# Reading a nanobody interface with an SH3 domain-containing protein

The starting design is a nanobody that rests all three CDR loops against its target, an SH3 domain-containing protein from Pseudomonadota.

Starting nanobody: QVQLVESGGGLVQAEGSLRLSCLVSGDIKGAFEMGWYRQAPGKQREFVARIDRVEIEEYADSVRGRFTISKDNSKKTLYLQMGSLQPEDTAVYYCRLAGPYTYWGQGTQVTVSS

Target: MHYIFPDGTFVIATKSYQRFYDDPIVLKAGEAALPIGGKETDIEGWLWCRGDDGREGWVPESWLRQDGSRRIAIRDYNAIELSVASGDRLALIFSEGGYLFCRSREGETGWLPDGIMRLDAGN

With each chain numbered sequentially, CDR1 (around binder positions 28–33) and CDR3 (96–102) meet over target Trp48 and Trp58, near the acidic Asp42 and Glu56. CDR2 (around 53–56) reaches target Glu81, Tyr99, Pro113 and Ile116.

All structures and outcomes come from a model that predicts and rates the interface; none is measured. Each variant makes swaps in the parent, the best nanobody so far.

## 1. R53Y and Y101N

Binder Arg53 forms a salt bridge with target Glu81 and a hydrogen bond with Tyr99, while binder Tyr101 hydrogen-bonds to target Glu56. What happens when both change?

The variant ranks about level, and the parent stays. Tyr53 hydrogen-bonds to target Glu81 and lies against Tyr21 and Trp58, while Asn101 finds no lasting partner. The nanobody shifts, moving its Phe32 from target Asp42 and Trp58 to Phe20, so new contacts may offset lost ones.

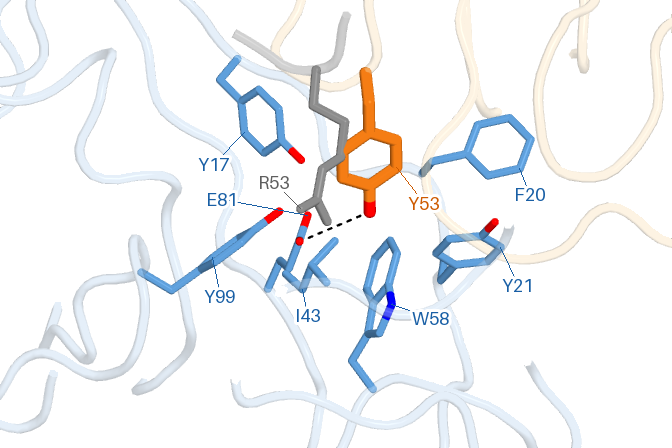
R53Y, with the old side chain gray, the new one orange, and target residues including Tyr21, Trp58 and Glu81 blue. Each close-up shows one of several predicted models, with close polar atoms joined by dashes; some don't hold up in repeat predictions, and the text doesn't count them.

## 2. A31W and R53Y

Binder Ala31 only grazes target Phe20. How does tryptophan fare there, alongside tyrosine in place of the salt-bridging Arg53?

This pair ranks lower, with no reliable pose. Since R53Y is tolerated in variant 1, suspicion falls on the bulky tryptophan, though neither swap is tested alone.

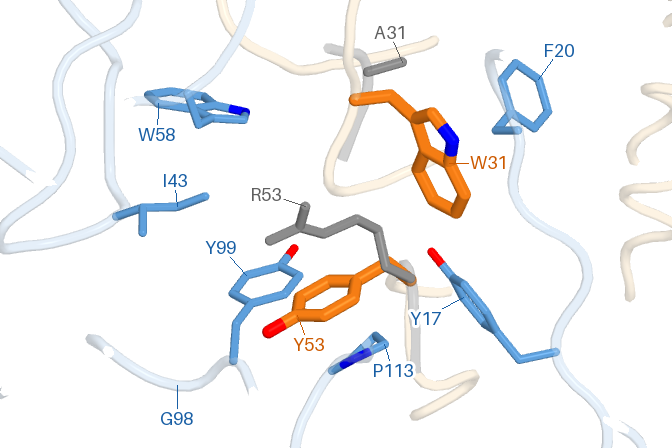
R53Y and A31W near target Tyr17, Phe20 and Trp58.

## 3. E55I and Y101R

Binder Glu55 brushes target Lys15, and Tyr101 hydrogen-bonds to target Glu56. What do isoleucine and arginine do in their places?

The variant is predicted to bind worse. Arginine might seem suited to a nearby glutamate, but the placement is too uncertain to show any pairing.

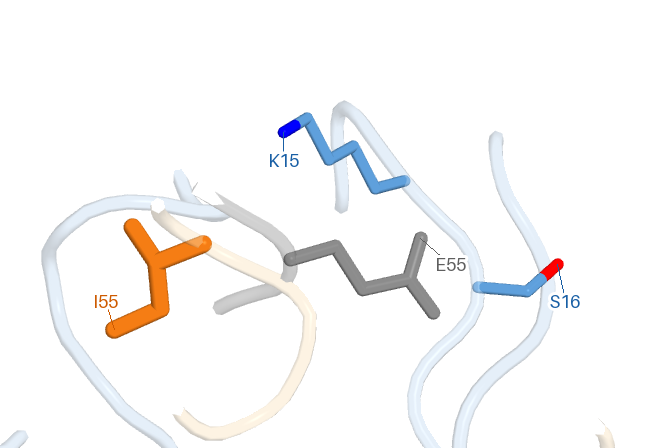
E55I on the parent's pose, beside target Lys15 and Ser16.

## 4. R53K and Y101G

What if binder Arg53, paired with target Glu81, keeps its charge as lysine while Tyr101 loses the side chain that reaches target Glu56?

The design comes out behind in the prediction and has no dependable pose. Glycine removes a ring and may loosen CDR3, but its effect cannot be separated from the lysine's.

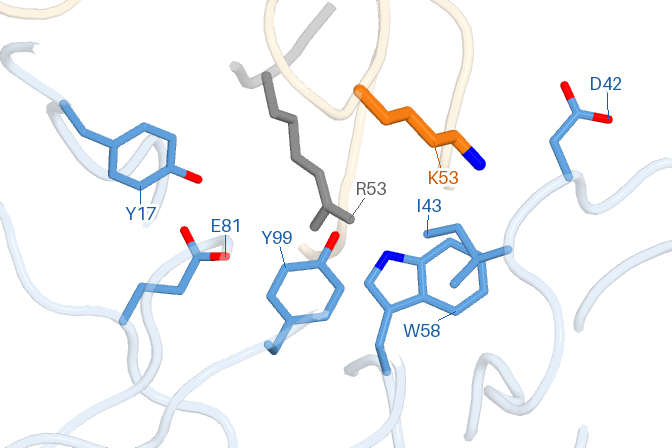
R53K on the parent's pose, near target Tyr17, Glu81 and Tyr99.

## 5. K29T and G30S

Binder Lys29 lies on target Trp48 and forms a salt bridge with Glu56; the backbone of binder Gly30 hydrogen-bonds to target Trp58. How do small hydroxyl side chains compare?

By the model, binding becomes less likely, and the pose is unresolved. Threonine cannot make a salt bridge, and serine may crowd the backbone contact.

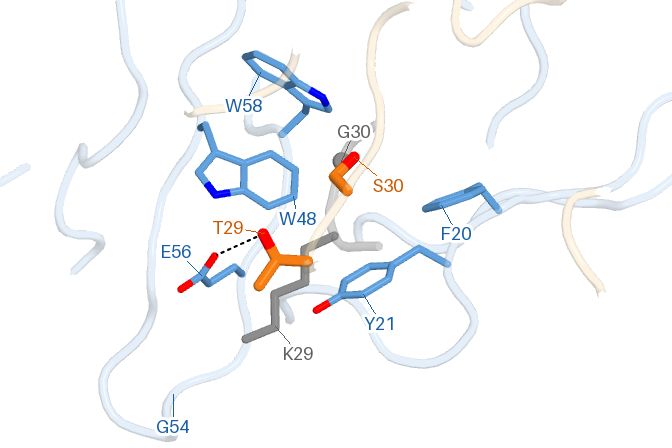
K29T and G30S near target Trp48, Glu56 and Trp58.

## 6. K29R and Y101W

Binder Lys29 and Tyr101 both engage target Glu56. What follows when each grows but keeps its chemical class?

The variant ranks higher and becomes the parent. Arg29 keeps target Trp48 and the Glu56 salt bridge, while Trp101 settles against target Gly37 and Gly38. Binder Pro100 gains a backbone-to-backbone hydrogen bond with that Gly38, and binder Phe32 and Val54 reach target Ile43 and Tyr17, respectively. Glycines leave backbone exposed, which plausibly suits a broad indole ring, although either swap could supply the gain.

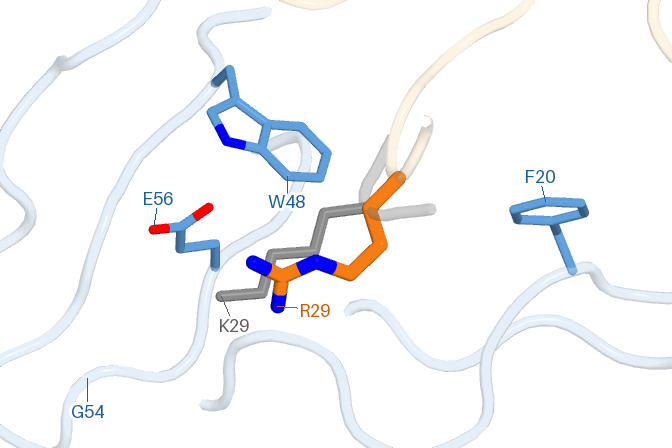
K29R beside target Trp48 and Glu56.

## 7. R29K, E33R and W101Y

Binder Arg29 pairs with target Glu56, Trp101 covers the target's glycines, and Glu33 has no regular partner. What comes of reverting the first two and reversing the third's charge?

Predicted binding is worse, with no clear pose. Undoing the previous gain may be explanation enough, leaving Arg33's role unknown.

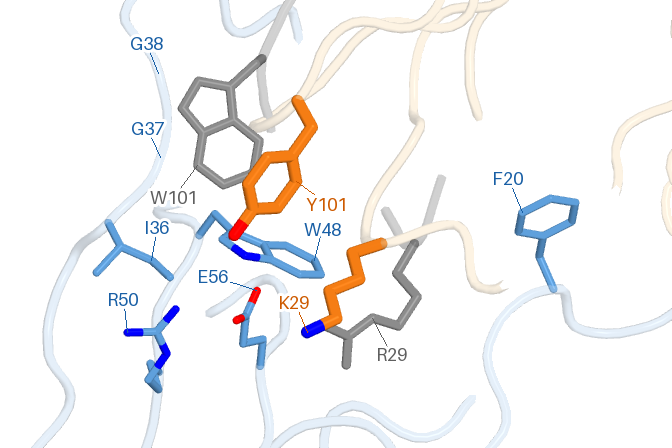
W101Y and R29K near target Gly37, Gly38, Trp48 and Glu56.

## 8. V54L and P100G

Binder Val54 nestles against target Tyr17, Pro113 and Ile116, and Pro100 against target Trp48 and Trp58. How do leucine and glycine fare?

They rank lower, and the model cannot place the nanobody securely. Glycine gives up proline's rigidity and nonpolar ring, while leucine may fit its patch less neatly.

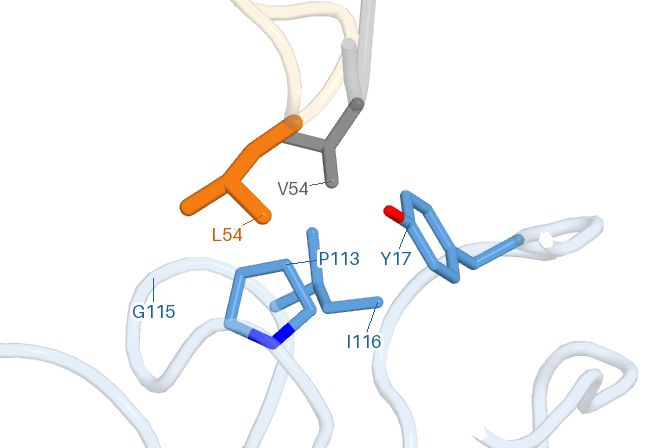
V54L on the parent's pose, among target Tyr17, Pro113 and Ile116.

## 9. E55W and R96Q

Binder Glu55 and Arg96 make only glancing contact with target Lys15 and Asp42, respectively. What happens when both lose their charge?

The variant falls far behind in the prediction, without a settled pose. Such faint contacts do not explain the drop, though longer-range charge attraction may matter.

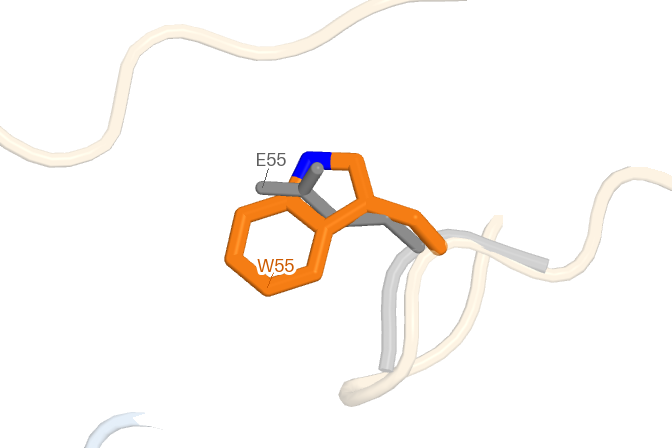
E55W, with no target residue close enough to be drawn.

## 10. G30S and G99D

Binder Gly30 hydrogen-bonds to target Trp58, and binder Gly99 skims the same residue. What if both acquire side chains?

The model finds binding far less likely and offers no firm pose. These positions may lack room for side chains, or need backbone angles that favor glycine.

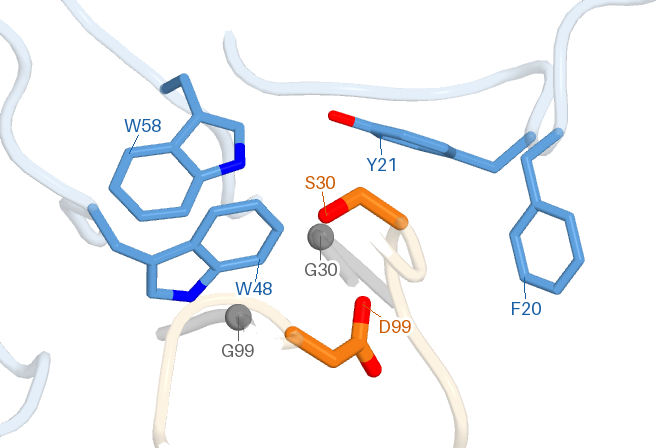
G30S and G99D on the parent's pose, near target Trp48 and Trp58.

## 11. I56L and G99K

Binder Ile56 lightly touches target Lys15 and Gly115. How does leucine do there, with lysine replacing Gly99 beside target Trp58?

This design ranks far lower, its placement uncertain. Lysine is the more drastic change and may crowd the tryptophan, but leucine could contribute.

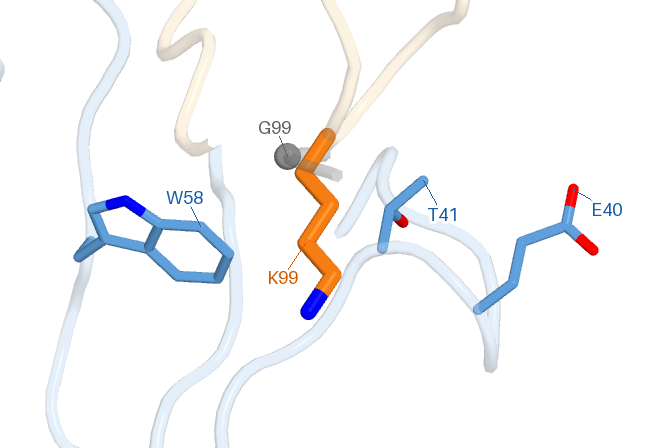
G99K near target Glu40, Thr41 and Trp58.

## 12. F32L, E33T and R53K

Binder Phe32 rests on target Asp42, Ile43 and Trp58, binder Glu33 is unpartnered, and Arg53 engages target Tyr17 and Glu81. What happens when all three shrink?

The variant comes out ahead in the prediction and is the new parent. Leu32 keeps the same neighbors, and Thr33 hydrogen-bonds to target Asp42. Lys53 retains arginine's contacts and adds target Phe20. Replacing an acid near Asp42 with a hydrogen-bond donor may relieve repulsion, though no swap can be credited alone.

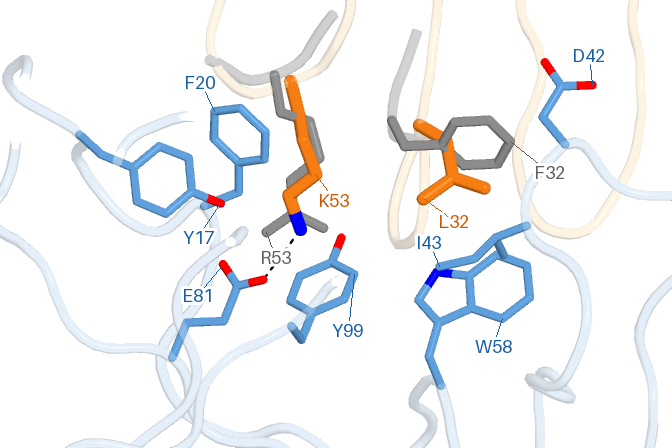
R53K and F32L among target Tyr17, Ile43, Trp58 and Glu81.

## 13. E55N, G99V and P100N

Binder Glu55 sits at the edge of target Lys15, Gly99 grazes target Thr41 and Trp58, and Pro100 lies on target Trp48 and Trp58. How do two amides and a valine compare?

Binding is predicted to be far worse, and no trustworthy pose emerges. Branching at 99 and losing the ring at 100 could both distort CDR3.

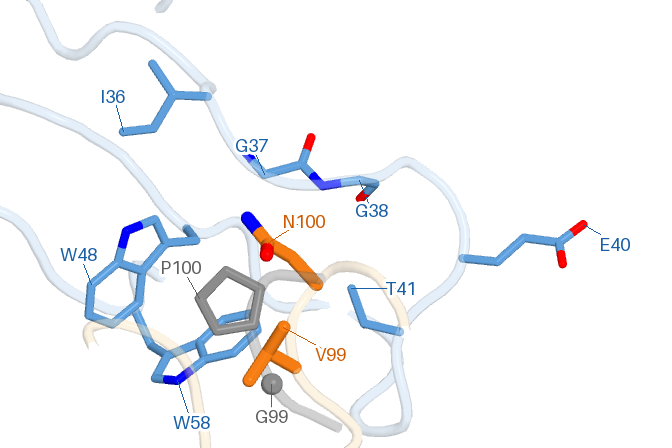
P100N and G99V on the parent's pose, near target Gly38, Trp48 and Trp58.

## 14. R29G and T33Y

Binder Arg29 spans target Trp48 and Glu56, while Thr33 hydrogen-bonds to target Asp42. What if one side chain disappears and the other grows?

The result ranks far below the parent, with its pose in doubt. Glycine can supply neither arginine's packing nor its charge, and tyrosine is probably too long to copy threonine's bond.

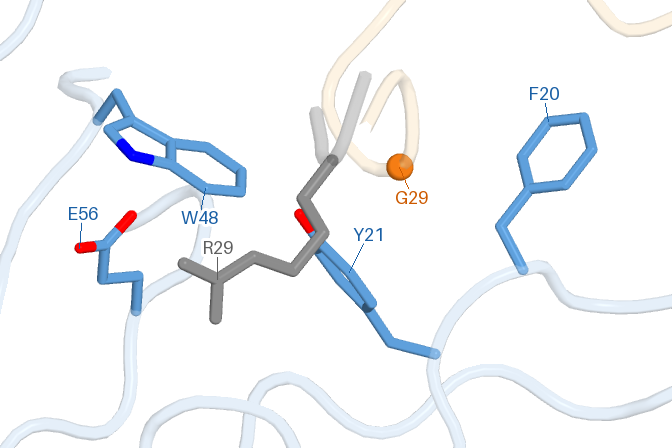
R29G beside target Trp48 and Glu56.

## 15. I28T and T102I

In the parent, neither Ile28 nor Thr102 touches the target consistently. What does exchanging their side chains do?

The variant is predicted to bind better and takes over as parent. Thr28 stays free, but Ile102 leans on target Glu40, and binder Ala98 now meets target Asp42. Isoleucine may extend the interface along the glutamate's carbon stem, although an indirect effect of Thr28 remains possible.

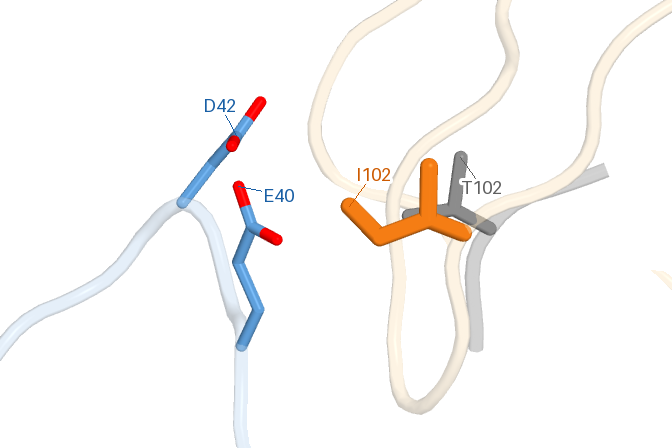
T102I near target Glu40 and Asp42.

## 16. G30L, L32F and R96G

Binder Gly30 and Leu32 both contact target Trp58, and Arg96 now forms a salt bridge with target Asp42. What follows from enlarging the first two and trimming the third?

Binding is much less likely, by the model, and the pose is undetermined. Phe32 is tolerated in earlier parents, so crowding at 30 or the missing charge at 96 seems the likelier cause.

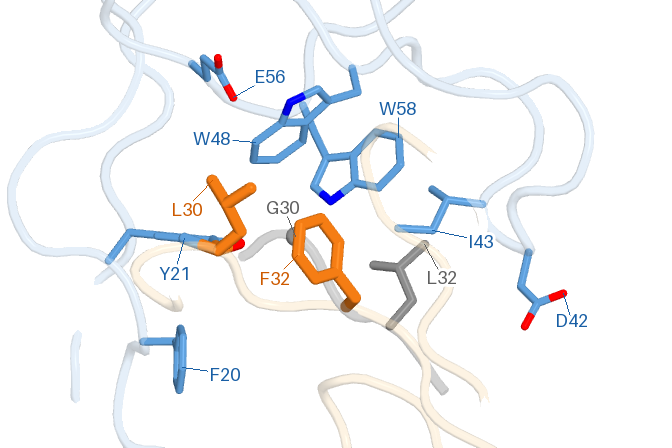
L32F and G30L near target Tyr21, Ile43 and Trp58.

## 17. R29K, V54I and W101Y

Binder Arg29 pairs with target Glu56, Val54 touches target Tyr17, Pro113 and Ile116, and Trp101 covers target Ile36 and Gly37. How do conservative swaps fare?

They come out far behind in the prediction. Lys29 touches target Glu56 without a salt bridge, Ile54 trades target Tyr17 for Gly115, and Tyr101 leaves its patch to hydrogen-bond with Glu56. Binder Arg96 loses its salt bridge to target Asp42, and Ala98 its packing there. Small changes apparently add up, since lysine at 29 does form its salt bridge in the starting design.

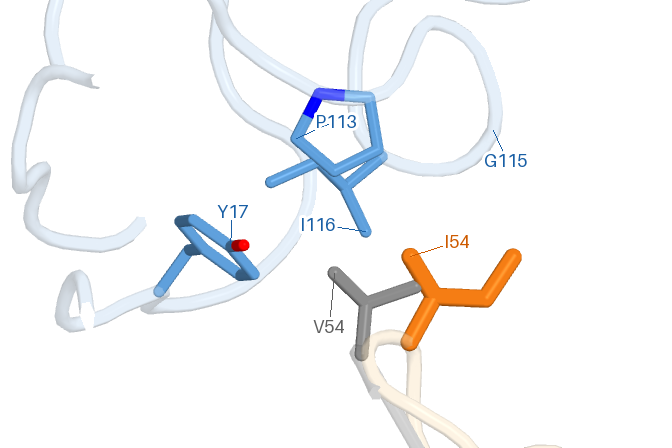
V54I among target Tyr17, Pro113, Gly115 and Ile116.

## 18. K53Y, E55T and P100R

Binder Lys53 bonds to target Tyr17, Glu81 and Tyr99, Glu55 brushes target Lys15, and Pro100 sits on the target's tryptophan pair. What if all three change?

The design ranks much lower and cannot be placed reliably. Tyrosine forfeits the salt bridge, but is tolerated in variant 1, so the swaps at 100 and 55 may matter more.

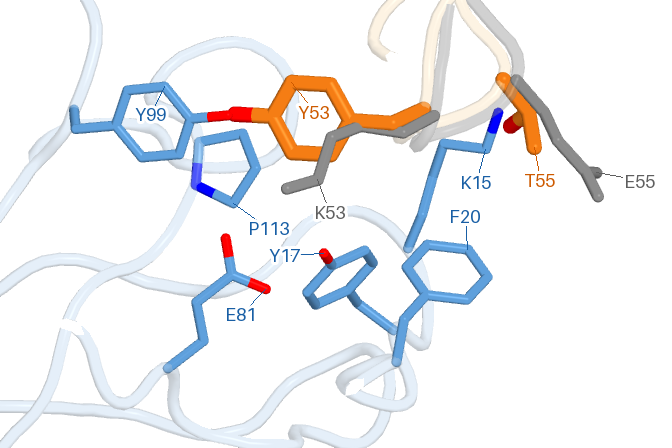
K53Y and E55T on the parent's pose, near target Lys15, Tyr17 and Glu81.

## 19. G30Q and P100R

The backbones of binder Gly30 and Pro100 hydrogen-bond to target Trp58 and Gly38, respectively. How do long polar side chains do here?

Predicted binding is far worse, with no convincing pose. Both loops probably need compact residues to approach the tryptophans closely.

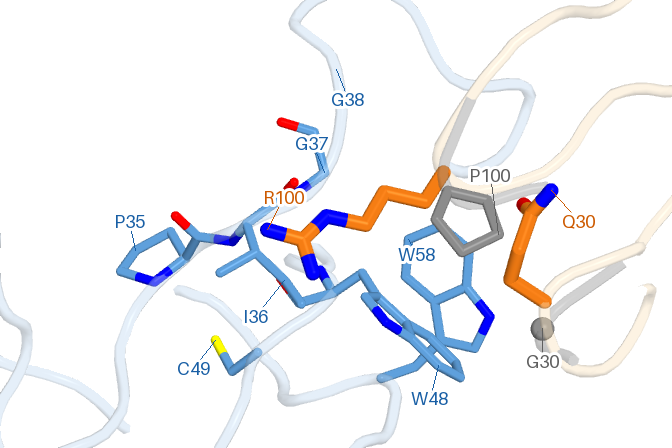
P100R and G30Q on the parent's pose, near target Gly38, Trp48 and Trp58.

## The final design and what the target favors

Variant 15 is the best overall and ranks far above the start, carrying I28T, K29R, F32L, E33T, R53K, Y101W and T102I.

Final nanobody: QVQLVESGGGLVQAEGSLRLSCLVSGDTRGALTMGWYRQAPGKQREFVARIDKVEIEEYADSVRGRFTISKDNSKKTLYLQMGSLQPEDTAVYYCRLAGPWIYWGQGTQVTVSS

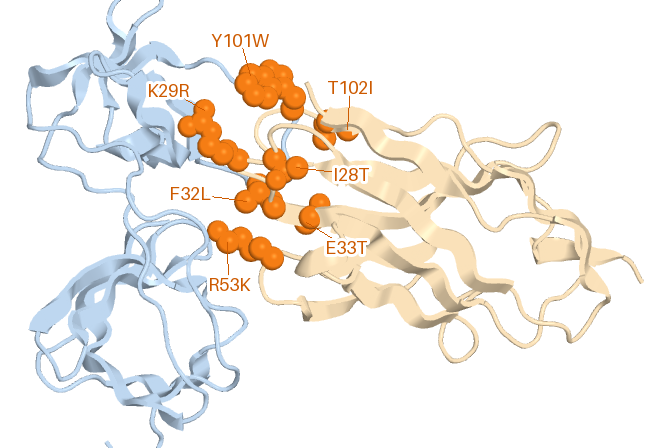
The final complex, with the target pale blue, the binder pale orange and side chains that differ from the start as orange spheres.

The predictions favor a close fit around target Trp48 and Trp58, supplied by binder Gly30, Leu32, Gly99 and Pro100. Around this core, they favor positive or hydrogen-bonding partners for the target's acids: binder Arg29 for Glu56, binder Lys53 for Glu81, and binder Arg96 and Thr33 for Asp42. Nonpolar side chains complete the rim, with Val54 on target Tyr17, Pro113 and Ile116, Trp101 on target Ile36 and Gly37, and Ile102 along target Glu40.

Because the swaps come in groups, each single-position preference is an inference. Even so, the predictions argue against adding side chains at binder positions 30 or 99, replacing Pro100, enlarging Val54, putting bulky residues at 31 or 33, or removing the positive charge at 29 or 96. They also favor keeping binder Glu55, since every variant that replaces it ranks lower, although its slight contact does not explain why.